# Reshaping a minibinder's interface with a BamE domain protein

The target is an outer membrane protein assembly factor BamE domain-containing protein from Pseudomonas fluorescens. Its binding site combines a largely nonpolar N-terminal helix, a highly charged helix near the C-terminus, and strands and loops between them.

Target sequence: MSNLLLVTLAALTTLTACSSAQEEIYRDQPLVAKVSTGMSKQQVIDIGGQPVAVSNRTENPGSCLDYQLSQAGQRQAYHISLDARDKVDHQGFTDCAGWALREQADKERRENSGGGY

The starting design is a 94-residue minibinder: NLHFHILIIKILIKLIRIKKKEYKKLKKETFEEYKNGKDNKETERKVMRLSQVSEFMQQAKKAIEAHAKAMAEEGEEGKKEAKKLLKEVKAALQ

Predicted starting complex, target first:
């Protein structure tokens, strides 16, 4: 009974949308505060632990690390994107699927802007 | 007790379907905004909402699976109904 209640309640709590203050709410989280462009994959893992998932990037070489941040009973997806040399090239408050969507759109925008390279 | 599990699962499947429509709409809007070079706070909010909606659907799926397991433990009628409902949630997530 308690497991069913906890799982059902967990699903319901994810419906609440946080305000645009996500960067301020999570600014002291280690991944948000300490990870920067150029860090290695191992440095990221040392800072934030094991990601909940790892995926291959589709529009660029490299991989993307999915994290789930927790603060004050709230959860927030966070991604760390790695280039082909396993160095951080992007991070932000989406899952890796959201970052891939941005990368695909940026590629199409460049291609539509007169065949840019 | 079996009726209770079925009711909860059906509510969760309905919520998944609603949120899947929202997910598809936000994904399309966000993609077009990014293609047009928009990266303002409203676009960022939509992208954050995409991940929240995705997490909701995954947590709802887990809740459905837990209720279906409880139904299967109640007997053969529960097993048959649980199998049917699990197929329905799989379809709703596609």
């Amino acid at each position: 009974m308690s497991n069913l209640l906890l799982v059902t309640l967990a699903a319901l709590t994810t419906l609440t949308a946080c305000s645009s203050a996500q960067e301020e709410i999570y600014r002291d989280q280690p991944l948000v505060a300490k990870v920067s462009t150029g860090m290695s994959k191992q440095q990221v893992i040392d800072i934030g632990g094991q990601p909940v998932a790892v995926s291959n990037r589709t529009e660029n070489p490299g991989s993307c690390l999915d994290y789930q941040l927790s603060q004050a009973g709230q959860r927030q997806a966070y991604h760390i994107s790695l280039d082909a040399r396993d160095k951080v090239d992007h991070q932000g408050f989406t899952d890796c699927a959201g970052w891939a969507l941005r990368e695909q759109a940026d590629k199409e925008r460049r291609e539509n802007s007169g065949g840019g390279y | 007790n079996l009726h209770f599990h079925i009711l909860i699962i059906k509510i969760l499947i309905k919520l998944i379907r609603i949120k899947k429509k929202e997910y598809k709409k936000l994904k399309k809007e966000t993609f077009e905004e990014y293609k047009n070079g928009k990266d303002n706070k409203e676009t960022e909010r939509k992208v954050m909402r995409l991940s929240q909606v995705s997490e909701f659907m995954q947590q709802a799926k887990k809740a459905i699976e837990a209720h279906a397991k409880a139904m299967a433990e109640e007997g053969e009628e529960g097993k048959k109904e649980a199998k049917k409902l699990l197929k329905e949630v799989k379809a709703a997530l596609q």

The binder's first helix lies mainly against target residues L101 to E108. Its second helix crosses the target loop at F93 to D95 and continues along the target's N-terminal helix. All structures and binding changes here are computed by a model, and none is measured. Each candidate is made from the template, the best design up to that point, and compared with it.

## 1. Positions 34 and 39

Following mutation of Y to R at position 34 and D to F at position 39, the binder is predicted to bind far more weakly. In the template, Y34 on the first helix rests against target R102 and A105, while D39 in the adjoining loop forms a salt bridge with that same arginine.

The candidate cannot be placed reliably on the target, so its contacts are unknown. Removing an acid and adding a positive charge beside an arginine is plausibly unfavorable, though neither mutation is tested alone. The template is unchanged.

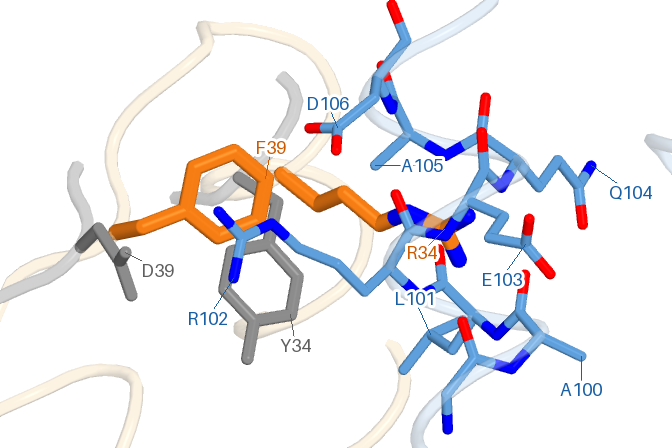
Y to R at position 34 and D to F at position 39, overlaid on the template's pose, with old side chains gray, new ones orange, and target residues including R102 and A105 blue. The close-ups each come from a single predicted structure, whose polar contacts are dashed; the discussion ignores those that don't recur across predictions.

## 2. Positions 35 and 55

With K to Y at position 35 and E to I at position 55 in place, predicted binding rises. On the first helix, K35 contacts target A105 and pairs with target E108. The tyrosine instead lies along target E108, R109 and N112, hydrogen bonding to the last. On the second helix, I55 gives up the glutamate's salt bridge to target R75, keeps target T14 and adds target A77.

Two salt bridges are thus traded for contacts that may bury more nonpolar surface. Elsewhere, binder E44 no longer sits near the like-charged target E23. Both mutations enter the template.

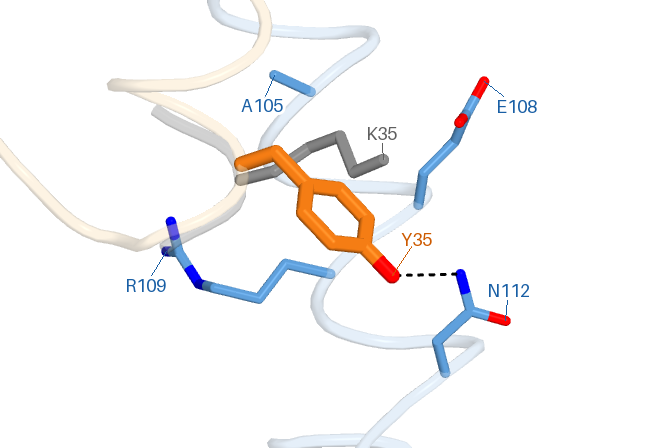
K to Y at position 35, with target A105, E108, R109 and N112.

## 3. Positions 15 and 70

The expected effect of L to Y at position 15 and A to V at position 70 is that binding stays about the same. Both original residues only graze the target. The larger binder Y15 reaches target L15, and binder V70 meets target L4.

Binder S51 also gains hydrogen bonds to target D95, but binder K19 and F56 lose contacts in the target's N-terminal region. The gains and losses may cancel, and neither mutation is kept.

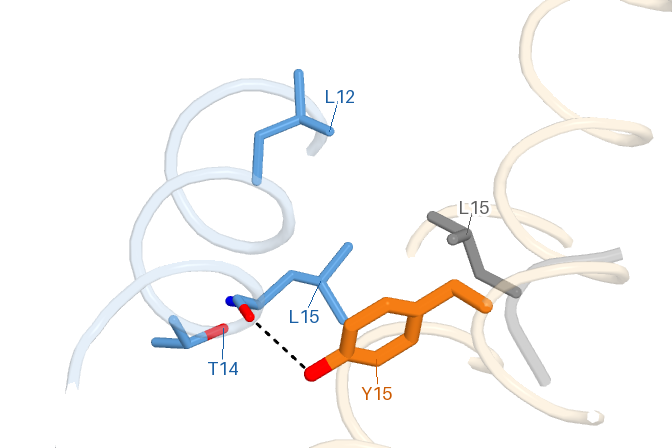
L to Y at binder position 15, with target L12, T14 and L15.

## 4. Positions 49 and 52

R to L at position 49 with Q to I at position 52: a large predicted impairment. In the template, these second-helix residues merely brush target L15 and A17, respectively. The leucine finds no lasting partner, and the isoleucine remains as peripheral as the glutamine. These contacts do not explain so large a loss. The template stands.

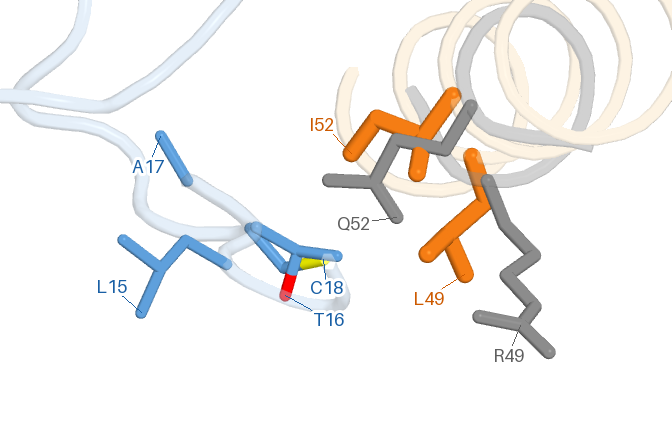
R to L at position 49 and Q to I at position 52, with target L15 through C18.

## 5. Position 50

The candidate with L to F at position 50 performs far better than the template in the prediction. On the second helix, the leucine scarcely reaches target L101, whereas the phenylalanine covers target A97, G98 and L101. Alanine and glycine leave a shallow patch on a helix, which a broad aromatic ring probably fills well.

Nearby, binder M48 and S51 gain contacts with the target loop, while binder T30 and F31 release target L101. F50 joins the template.

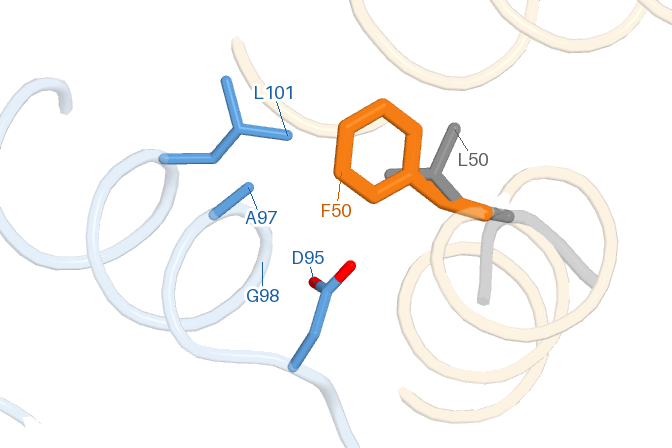
L to F at position 50, with target D95, A97, G98 and L101.

## 6. Position 50

Following mutation of F to M at position 50, modelled binding is weaker. Methionine retains target L101 but leaves target A97 and G98 uncovered, and binder S51 loses part of its hold on the target loop.

Binder T30 and F31 return to target L101 without making up the difference. Since leucine and methionine both trail phenylalanine, the patch seems to reward shape as well as hydrophobicity. F50 stays.

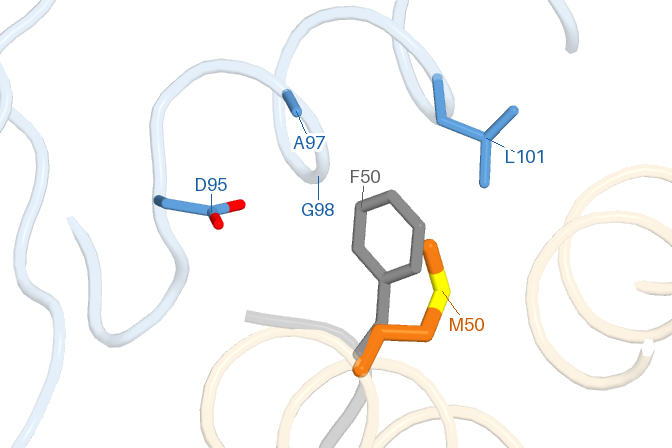
F to M at position 50, with target D95, A97, G98 and L101.

## 7. Position 35

With Y to K at position 35 in place, computed binding stays roughly level. The restored lysine loses the hydrogen bond to target N112, but recovers target A105 and the salt bridge to target E108, and adds a backbone hydrogen bond with target R109.

The two arrangements appear comparable. This hints that I55 supplies the gain in candidate 2, although the template has changed since then. Y35 is retained.

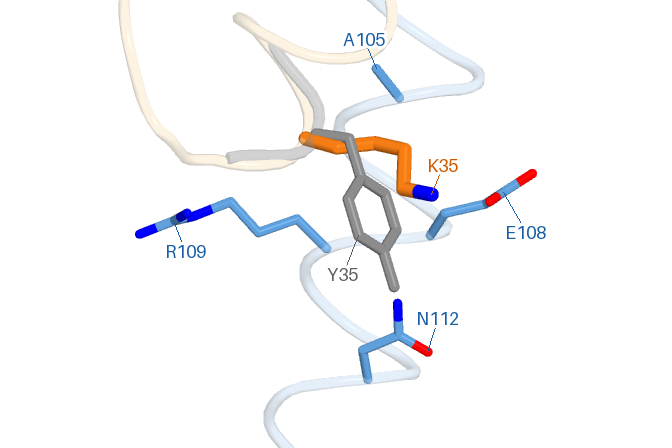
Y to K at position 35, with target A105, E108, R109 and N112.

## 8. Positions 31 and 50

The predicted effect of F to L at position 31 and F to M at position 50 is that binding gets far weaker. On the first helix, F31 spans target Q104, A105 and E108, and the leucine exchanges the last of these for target L101. Binder M50 again misses target A97 and G98.

The loss exceeds that of M50 alone, suggesting that the ring at position 31 also contributes, at least in this setting. Both phenylalanines remain.

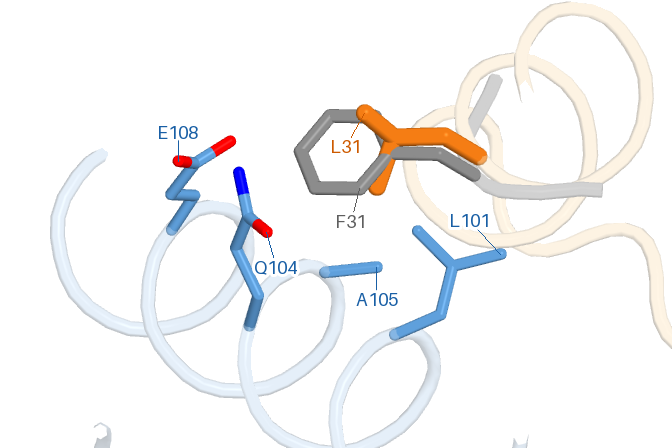
F to L at position 31, with target L101, Q104, A105 and E108.

## 9. Positions 19 and 55

K to L at position 19 with I to L at position 55: a probable wash in the model. Binder position 19, on the first helix, loses its contact with target L15. Binder position 55 keeps target Q68 but shifts from target T14 and A77 to target R75 and Q76.

This strand surface appears to accept either branched nonpolar side chain, unless the two mutations offset each other. Neither is adopted.

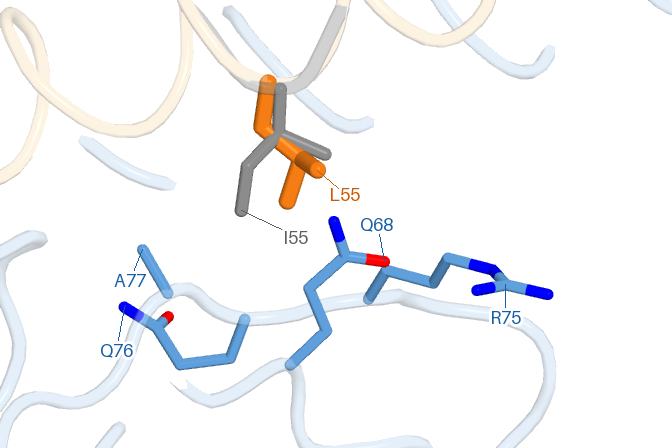
I to L at position 55, with the template overlaid on the candidate's pose beside target Q68, R75, Q76 and A77.

## 10. Positions 51 and 60

The candidate with S to R at position 51 and A to E at position 60 is predicted to perform far worse than the template. Binder S51 nestles against target T94 and D95, hydrogen bonding to both the backbone and side chain of the aspartate. Binder A60 only skims target A11.

No dependable binding geometry emerges for the candidate. Arginine may be too long for the serine's space despite the neighboring acid, though the new glutamate could share responsibility. The template is kept.

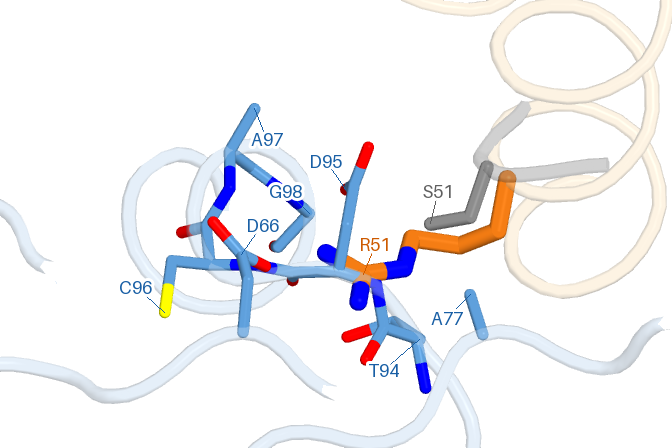
S to R at position 51, overlaid on the template's pose, with target residues including T94 and D95.

## 11. Positions 5 and 27

Following mutation of H to N at position 5 and K to Q at position 27, the binder is expected to bind about as strongly as before. Both sit on the first helix. Position 5 stays at the fringe near target L4, and glutamine at position 27 leans on target L101 as lysine does. That contact presumably needs only the side chain's methylene groups. Neither mutation is carried forward.

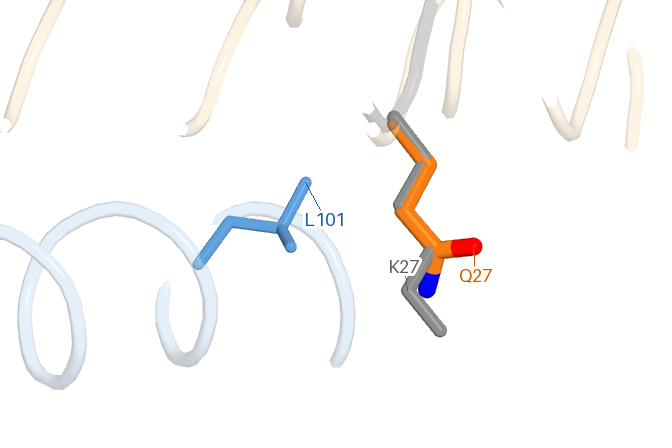
K to Q at position 27, with target L101.

## 12. Positions 34 and 51

With Y to F at position 34 and S to K at position 51 in place, predicted binding falls sharply. The first mutation removes a hydroxyl from the ring beside target R102. The second replaces the serine bonded to target D95 with a long cation.

The candidate's placement is too uncertain to assign contacts. The parallel with candidate 10 points toward crowding at position 51, but does not clear F34. The template stands.

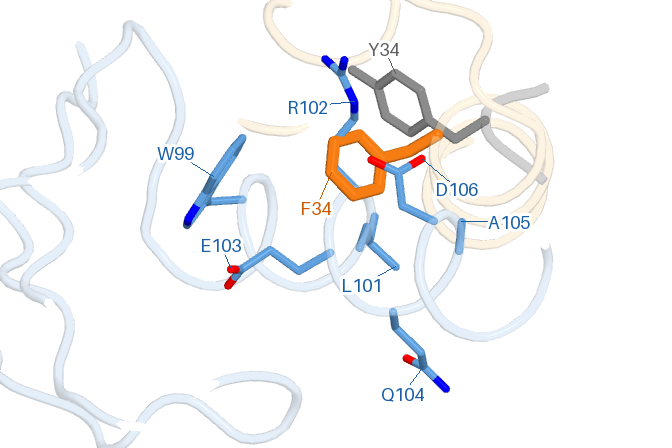
Y to F at position 34, overlaid on the template's pose, with target residues including R102 and A105.

## 13. Positions 47 and 59

The computed effect of V to A at position 47 and Q to D at position 59 is that binding gets stronger. Both lie on the second helix. Binder V47 touches target T94 and G98, whereas alanine keeps only a glancing contact with the threonine. Binder D59 preserves the glutamine's contact with target A11 and adds a salt bridge to target R75.

That arginine, once paired with binder E55, has an acidic partner again. This is a plausible source of the gain, but the mutations are not separated. Both enter the template.

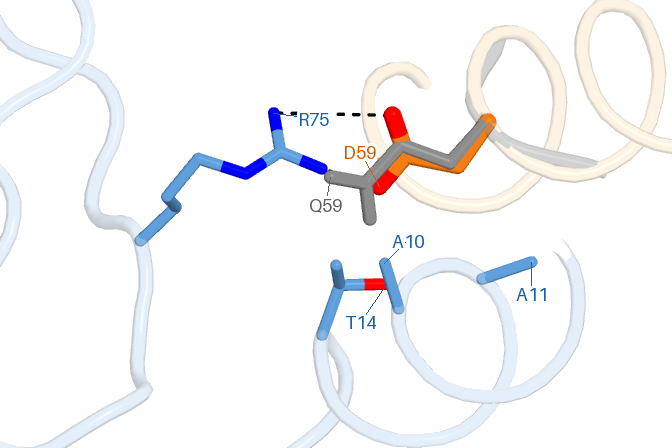
Q to D at position 59, with target A10, A11, T14 and R75.

## 14. Position 52

Q to A at position 52: little predicted change. In the present template, Q52 is well engaged, touching target C18 and Q76 and hydrogen bonding to target Q76 and the backbone of target R75 and A77. Alanine loses all of this, while binder F31 regains target E108.

The contacts alone would suggest a loss. Perhaps the hydrogen bonds only repay the cost of removing water from the glutamine. Q52 stays.

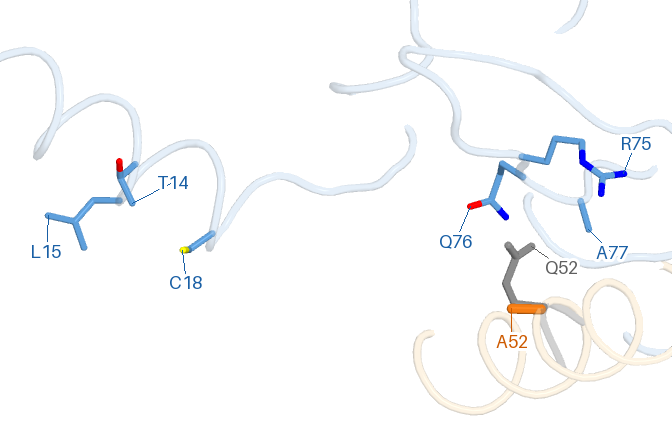
Q to A at position 52, with target residues including C18, R75, Q76 and A77.

## 15. Position 4

The candidate with F to H at position 4 performs on par with the template in the model. Neither ring, at the start of the binder's first helix, makes a persistent contact with the target, which probably explains why the added polarity matters little. The template keeps F4.

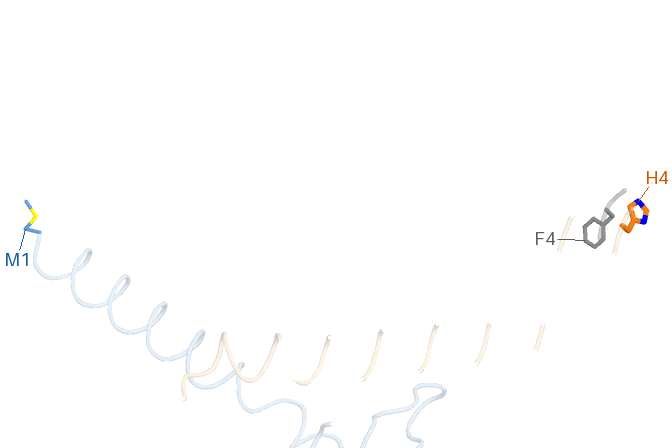
F to H at position 4, with target M1.

## 16. Position 62

Following mutation of K to E at position 62, predicted binding is about as strong as before. Either side chain on the second helix makes only marginal contact with target V7. With no charged partner there, reversing the charge seems to have little to act on. K62 is retained.

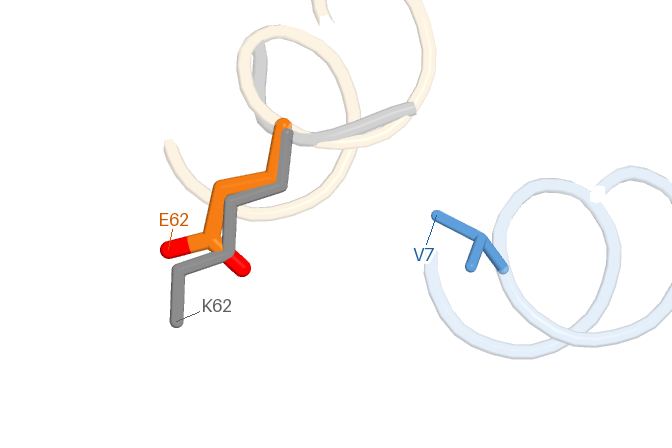
K to E at position 62, with target V7.

## 17. Positions 50 and 51

With F to Q at position 50 and S to K at position 51 in place, modelled binding falls steeply. A polar amide replaces the ring covering target A97, G98 and L101, and lysine replaces the serine fitted against target T94 and D95.

The model settles on no trustworthy arrangement of the complex. Disrupting adjacent anchors is a reasonable explanation, though their shares are unknown. Neither mutation is kept.

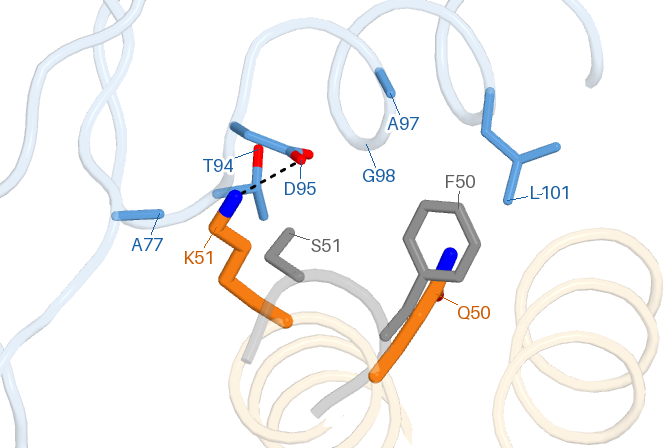
F to Q at position 50 and S to K at position 51, with target residues including T94, D95, A97, G98 and L101.

## What the target wants from a binder

The best design overall is candidate 13, which has a confidently modelled interface and is predicted to bind far better than the starting design. It carries K to Y at position 35, V to A at position 47, L to F at position 50, E to I at position 55 and Q to D at position 59.

Final sequence: NLHFHILIIKILIKLIRIKKKEYKKLKKETFEEYYNGKDNKETERKAMRFSQVSIFMQDAKKAIEAHAKAMAEEGEEGKKEAKKLLKEVKAALQ

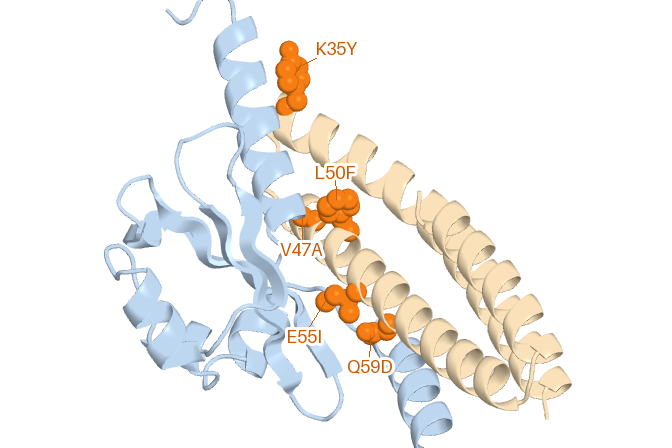
The whole final complex, with the target pale blue, the binder pale orange, and side chains that differ from the start as orange spheres.

The predictions most clearly favor an aromatic ring at binder position 50, over target A97, G98 and L101. Beside it, they appear to favor a small hydrogen-bonding residue at position 51, facing target D95. Paired mutations support a branched nonpolar residue at position 55 against the target's strands, and an acid at position 59 near target R75, accompanied by alanine at position 47.

Along the target's charged helix, the predictions favor keeping binder F31, together with binder Y34 and D39 around target R102. Position 35 accepts tyrosine or lysine, and the peripheral positions 4, 5 and 62 tolerate the mutations tried.

The predictions disfavor replacing the ring at position 50 with leucine or methionine. Every candidate with a long cation at position 51 also fares far worse, as do the pairing of R34 with F39 and that of L49 with I52, although none of those mutations is tested alone.